# A helical minibinder against ribosome-binding factor A

The starting design was a 94-residue helical minibinder set against ribosome-binding factor A from Cardinium. All structures and binding effects described here were computed, not measured.

Target sequence: MVQATHAIKIKQMAKLVQRELGILFLIETARLFGGAVISVTTVDLSSDLSLAKVYLSFSLNEEQATLLQKIDGHKSTMRRLLGKRVAGKMHKIPNLKFIIDRSVMQGARVTALIDQLEAD

Starting design: SMRAKRALEGLEKGLKELISKFEKGEITTPKEVSEALNKVMKELKKAAPPTEMFAQIFQILTLIFNGIKAGQVELGVELLKKLLAKVQELIKQQ

This is the structural model for those sequences.
């Protein structure tokens, strides 16, 4: 019971981080990251909240490693902005590790994401 | 908001046009279809406000874009058709 409740809270917080970073990348793309579309596809949040592995997908055909290095150079800024957005909802703001999402597209996953879309 | 509705309508138009070109055989390869989708995504980026809904739409679009580029063209277009139907529903809710 207690372990299941903790795991549920970690998953909820990972979804919060994913949502808020996704919005932050939309806000900051022009200023910090140029013309690329940057999406957060998954967040893997450690149980002690110390680290968030943030998986990213890009619309660029080339230079993904260069864009990743640029995003890494703004890691502290993104963490600070995340902290402002999630203040009061998380006890600890994780360090961020950005990873290119190289997973194979799965129809069931994408369908579920489409079904979950709601008007703002 | 009017900005959100206009952005969704632009996305609807772009998706309809891409799907039509694919169905007619005017674009067929991973490169051609992913490039067409990238144009739709660039136009949406110009129009969309930075909201949760649009962040989720971009998550979906980038997953489909990279799947198409990797060779999953038919699955990708099938998913774009599903997204189009959902976008039309969202427009009605605006």
């Amino acid at each position: 019971m207690v372990q299941a409740t903790h795991a549920i809270k970690i998953k909820q917080m990972a979804k919060l981080v994913q949502r808020e970073l996704g919005i932050l990348f939309l806000i900051e793309t022009a200023r910090l990251f140029g013309g690329a579309v940057i999406s957060v596809t998954t967040v893997d949040l450690s149980s002690d909240l110390s680290l968030a592995k943030v998986y990213l997908s890009f619309s660029l055909n080339e230079e993904q490693a260069t864009l990743l290095q640029k995003i890494d150079g703004h890691k502290s800024t993104m963490r600070r902005l995340l902290g402002k957005r999630v203040a009061g909802k998380m006890h600890k703001i994780p360090n961020l590790k950005f990873i290119i999402d190289r997973s194979v597209m799965q129809g069931a996953r994408v369908t579920a994401l489409i079904d979950q879309l709601e008007a703002d | 908001s009017m900005r959100a509705k206009r952005a969704l309508e632009g996305l609807e138009k772009g998706l309809k046009e891409l799907i039509s070109k694919f169905e007619k055989g005017e674009i067929t390869t991973p490169k051609e279809v992913s490039e067409a989708l990238n144009k739709v995504m660039k136009e949406l980026k110009k129009a969309a406000p930075p909201t949760e809904m649009f962040a989720q739409i971009f998550q979906i679009l980038t997953l489909i874009f990279n799947g198409i580029k990797a060779g999953q063209v038919e699955l990708g277009v099938e998913l774009l058709k599903k997204l189009l139907a959902k976008v039309q529903e969202l427009i009605k809710q605006q």

Binder helix 3 ran through the middle of the interface, touching the target's L26 and V37, its strand residues S39, T41 and S57, and its C-terminal helix around V110 to I114. Helix 4 lay along that same target helix and the tail beyond it, while helix 2 and the following loop lined the opposite edge.

## Helix 2 and the adjoining loop

Our model suggested that P50L greatly hindered recognition of the target. Leucine met the target's L26 and I27 as proline had, but binder A55 and Q59 lost packing. Proline's rigid ring may have held this loop in a shape that positioned helix 3.

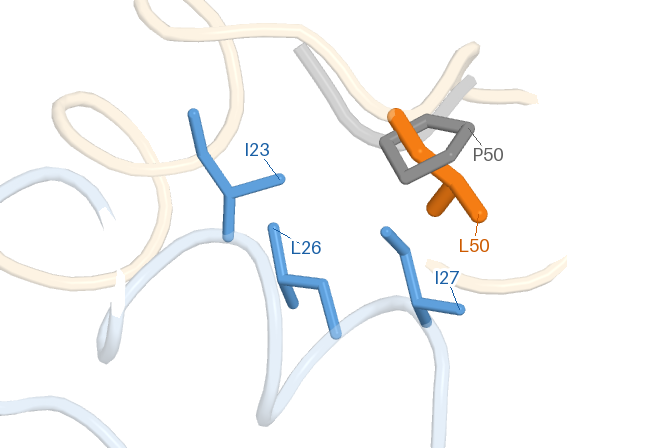
P50L beside target I23, L26 and I27, with the old side chain gray, the new one orange and the target's residues blue. Throughout, dashed lines are the polar contacts of just the one model drawn; only those that persist from model to model count as bonds in the text.

With N38Y and F65Y, the binder was predicted to bind less tightly. Its residue 38, in helix 2, went from grazing the target's S59 to packing against S59 and L60, while residue 65, in helix 3, stayed on S59. Two tyrosines may have crowded that loop.

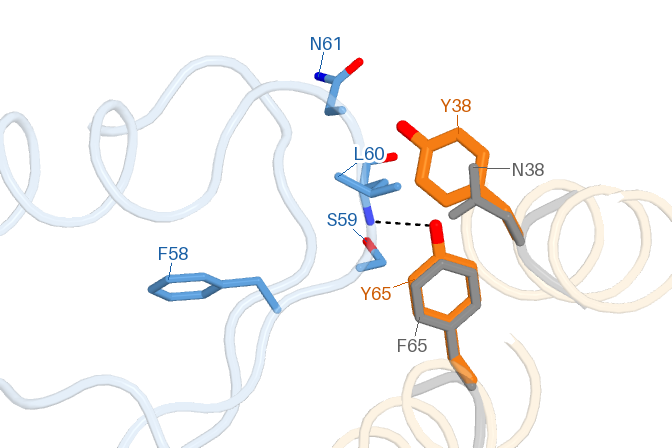
N38Y and F65Y near target S59 and L60.

The M41K variant was compared with the running best, and its predicted binding was far worse. Methionine had rested on the target's V37, which lysine hardly reached. A charged group probably suited this nonpolar contact poorly.

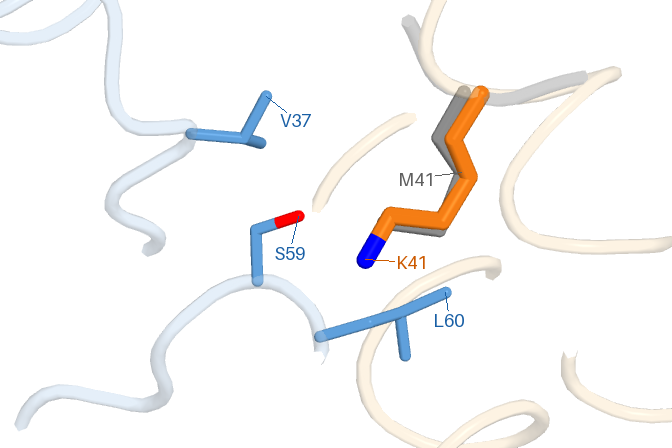
M41K near target V37, S59 and L60.

## Helix 3 against the target's C-terminal helix

Our model suggested that I57V left recognition about the same. Valine, one carbon smaller, still packed against the target's L117. The running best kept isoleucine.

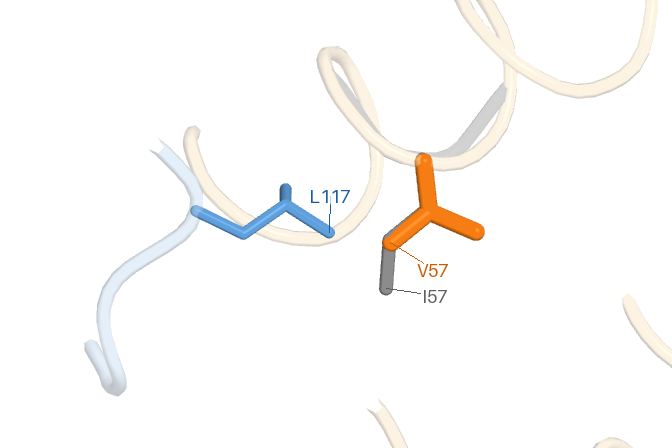
I57V beside target L117.

With I60W and I64Y, the binder was expected to bind far less tightly. Tryptophan gained a hydrogen bond to the target's V110 backbone but left L117, and tyrosine gave up V110 and barely reached M105. The rings were probably too bulky for places that isoleucine had filled.

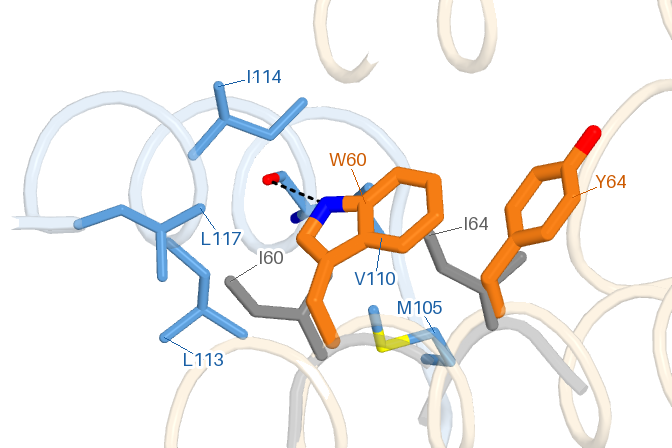
I60W and I64Y among target M105, V110, L113, I114 and L117.

Pairing I60W with K82Q also gave far worse predicted binding. Tryptophan kept isoleucine's partners, the target's L113, I114 and L117, and Q82 in helix 4 formed a hydrogen bond to target T111, but binder Q59 lost target L113. Shared by both variants, I60W was the likelier cause, though it was never tried alone.

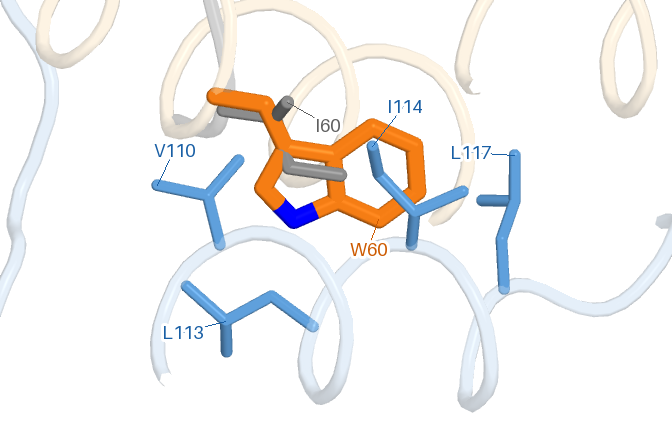
I60W against target V110, L113, I114 and L117.

## The flank near target S59

Our model suggested that F22Y with K42Q enhanced recognition, and this variant became the running best. Binder residue 22, in helix 1, had no stable target contact in either form. Residue 42, in helix 2, went from none to brushing the target's G35, V37 and S59. Such light contacts did not explain the gain.

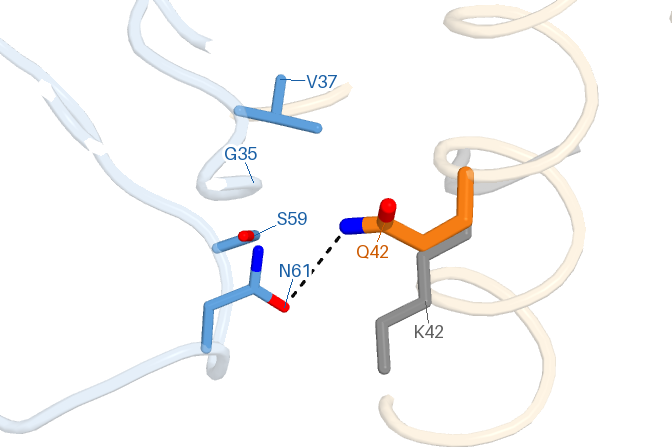
K42Q near target G35, V37, S59 and N61.

With the reversion Y22F and with F65Y, the binder appeared in the model to bind about as tightly, and neither change was kept. Residue 22 remained out of contact, and tyrosine 65 held the target's S59 but not L60. This hinted, without isolating either, that K42Q lay behind the preceding gain and N38Y behind the earlier loss.

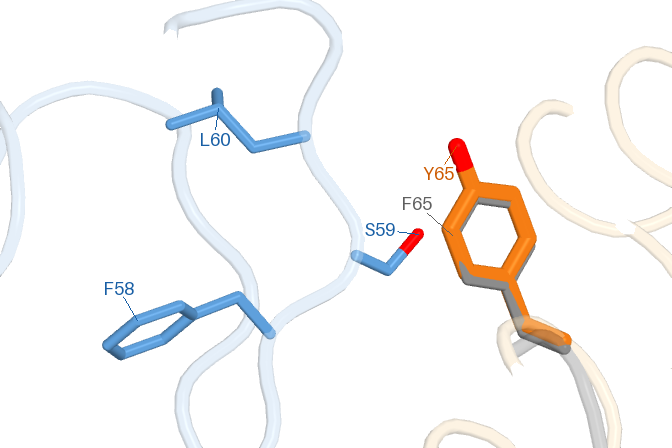
F65Y beside target F58, S59 and L60.

## Along helix 3 and beside the target's tail

The variant with P50W and M53N was judged worse in predicted binding than the running best. Tryptophan retained the target's L26 and I27. Asparagine traded methionine's packing along target E118 to D120, and a backbone hydrogen bond to D120, for a bond to the E118 backbone. Binder T51 also let go of D120. Either a reshaped loop or a looser hold on the tail could have been responsible.

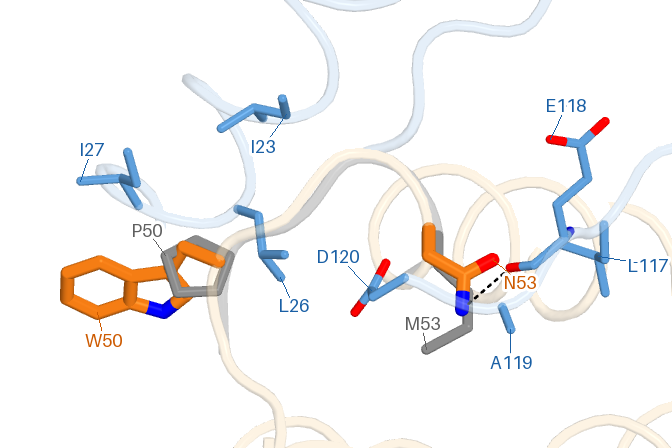
P50W and M53N with target L26, I27 and L117 to D120.

Our model suggested that F58M with F65D hindered recognition. Methionine kept phenylalanine's contacts with the target's L26 and V37, but aspartate lost L60 and only skimmed S59. Binder N66 also lost its hydrogen bond to the target's F58 backbone. Either aromatic ring may have supplied packing that its replacement could not.

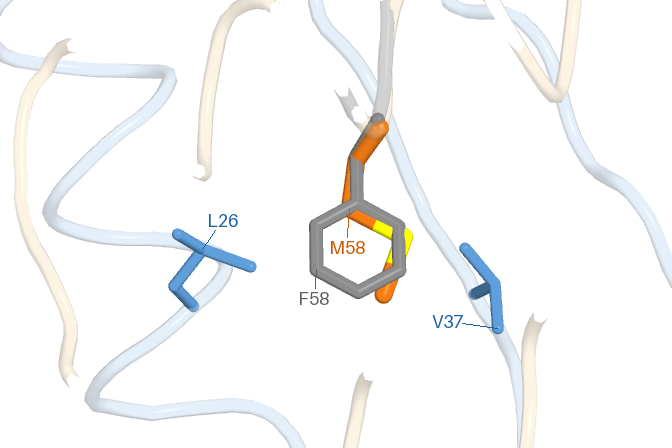
F58M against target L26 and V37.

With F65M and K86D, the binder was predicted to bind far less tightly. Methionine made no lasting contact where phenylalanine had covered the target's S59 and L60. In helix 4, aspartate lost lysine's packing and backbone hydrogen bond with target L117 and brought a negative charge close to target E118. Repulsion plausibly added to the lost packing.

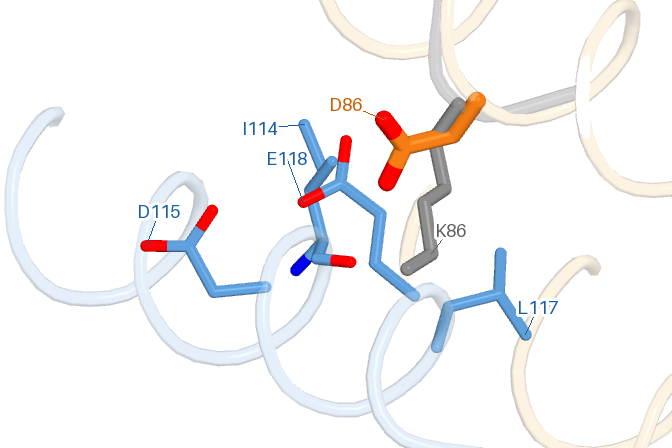
K86D near target I114, D115, L117 and E118.

Predicted binding was worse for the variant with P50M and F58Y. Methionine still met the target's L26 and I27, and tyrosine its L26 and V37, so the direct contacts explained little. Every replacement of P50 had accompanied a loss, consistent with a role in shaping the loop.

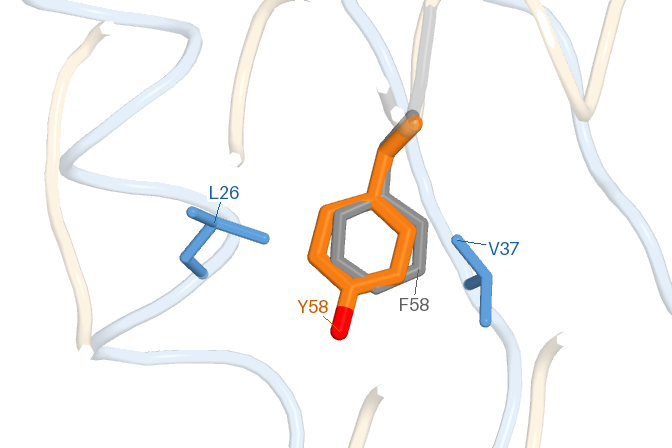
F58Y against target L26 and V37.

Our model suggested that F58P with G67N greatly hindered recognition. Residue 58 gained a backbone hydrogen bond to the target's S39 but abandoned L26 and V37. Asparagine bonded to the target's M105 backbone, which glycine had scarcely approached. The new bonds apparently could not offset the lost ring, and proline may have distorted helix 3.

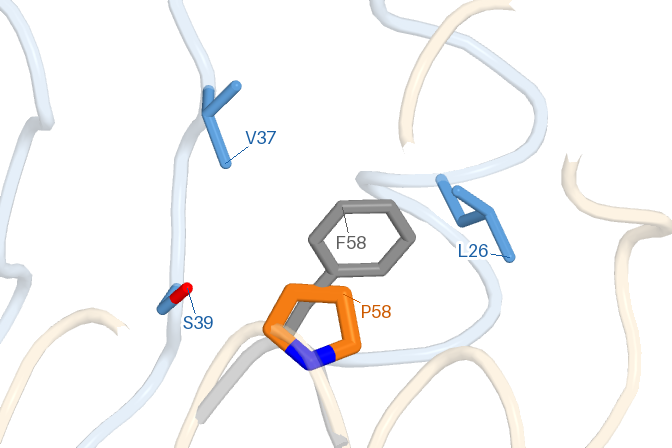
F58P near target L26, V37 and S39.

## The edges and the target's strand

With K82A, the binder was expected to bind about as tightly, and the change was not kept. Lysine had only grazed the target's T111 and I114, and alanine still grazed I114. This side chain seemed dispensable, which strengthened the suspicion against I60W.

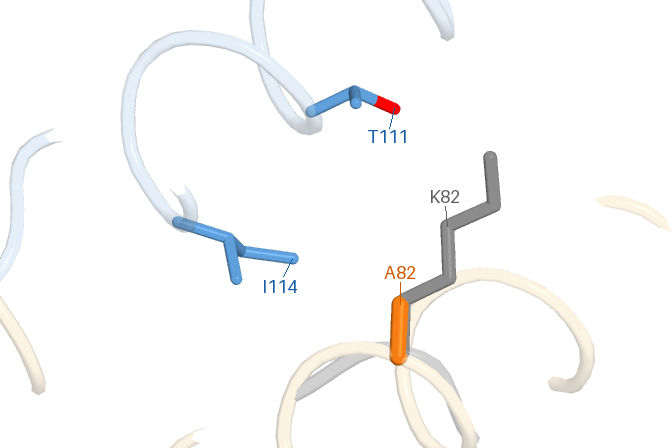
K82A near target T111 and I114.

The K45L variant was judged better in predicted binding and became the running best. Leucine, in helix 2, kept the packing on target T29 but gave up lysine's hydrogen bonds to the G35 and A36 backbone. Binder F58 and Q59 gained backbone hydrogen bonds to target S39, and binder K69 bonded to the target's N61 backbone. A nonpolar side chain here may have let helix 3 settle more closely.

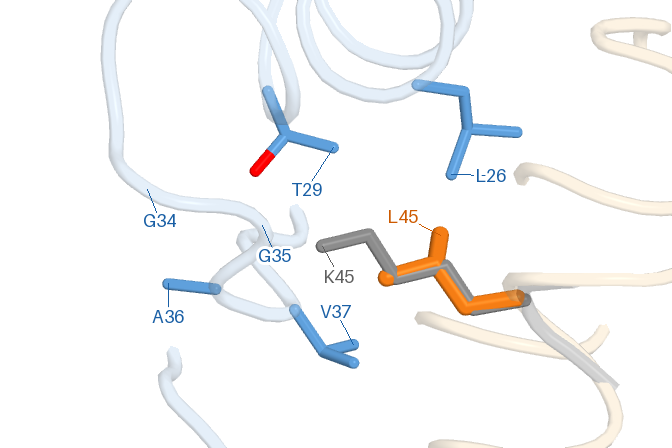
K45L beside target L26, T29 and G34 to V37.

Our model suggested that Q59I with K69M enhanced recognition further, and both were carried forward. Glutamine had bonded to the target's S39 and T41 and touched T41 and L113, whereas isoleucine packed along S39, V40 and T41. Methionine stayed on target N61 without lysine's backbone bonds. Polar groups pay to shed water, so nonpolar packing may have been the better bargain, though the two changes were not separated.

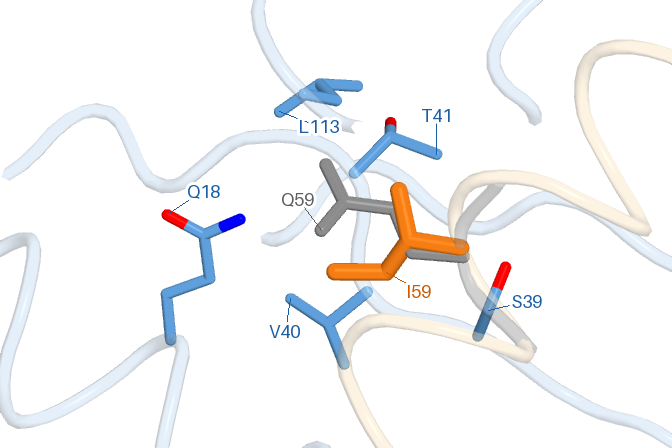
Q59I against target S39, V40 and T41, with Q18 and L113 nearby.

With Q72M and Q94F, both in loops, the binder appeared in the model to bind about as tightly, and neither was kept. Methionine exchanged a hydrogen bond to the target's M105 backbone for added packing on V104, perhaps an even trade. Residue 94 lost only a glancing contact with target A119.

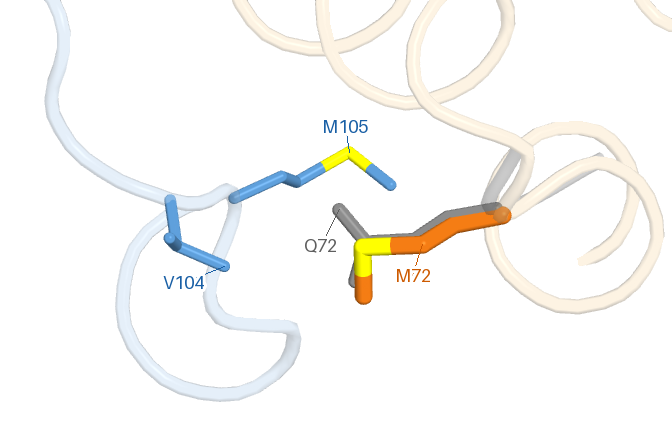
Q72M beside target V104 and M105.

The L63Y variant was judged about equivalent in predicted binding and was not adopted. Tyrosine, in helix 3, kept the target's T41 and R109, swapped V110 for L113, and formed hydrogen bonds to D101 and R109. These may merely have repaid the cost of burying a hydroxyl.

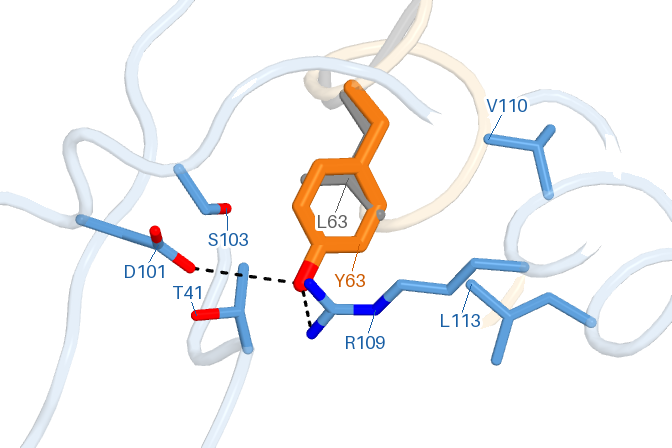
L63Y among target T41, D101, R109, V110 and L113.

## What the target asks of a binder

The best design overall carried F22Y, K42Q, K45L, Q59I and K69M. Its predicted binding was far better than that of the starting design, and its interface was modelled with confidence.

Final design: SMRAKRALEGLEKGLKELISKYEKGEITTPKEVSEALNKVMQELLKAAPPTEMFAQIFIILTLIFNGIMAGQVELGVELLKKLLAKVQELIKQQ

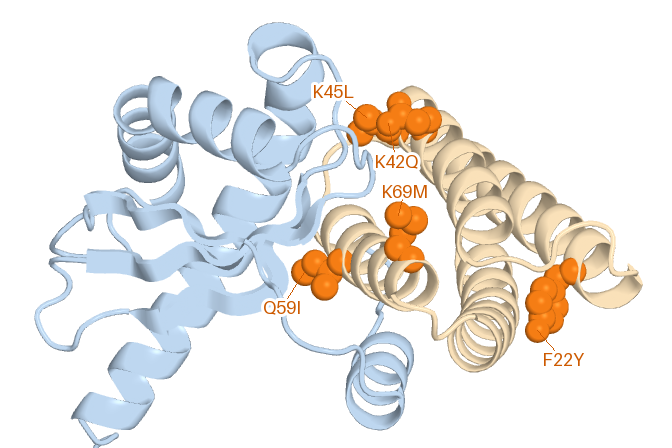
The final complex, with the target pale blue, the binder pale orange and the side chains that differ from the start as orange spheres.

The predictions favored a largely nonpolar helix 3 at the center: F58 on the target's L26 and V37, I59 along its strand, and I60 and I64 against its M105 and C-terminal helix. Binder T62 and N66 supplied hydrogen bonds to target S39 and S57, and the leucines of helix 4 extended the packing. Around this core, the favored binder had methionine at 41, leucine at 45, proline at 50, an aromatic ring at 65 and lysine at 86, with Q42 and M69 supported only as members of pairs. Binder positions 57, 63, 72 and 82 tolerated the alternatives tried.

The predictions disfavored replacing P50 or placing lysine at 41. With less certainty, because the changes came in pairs, they also disfavored large rings at 60 and 64, loss of F58 or M53, and a negative charge near the target's E118. Additional hydrogen bonds were no guarantee of better predicted binding, and well-fitted nonpolar contact appeared to matter more.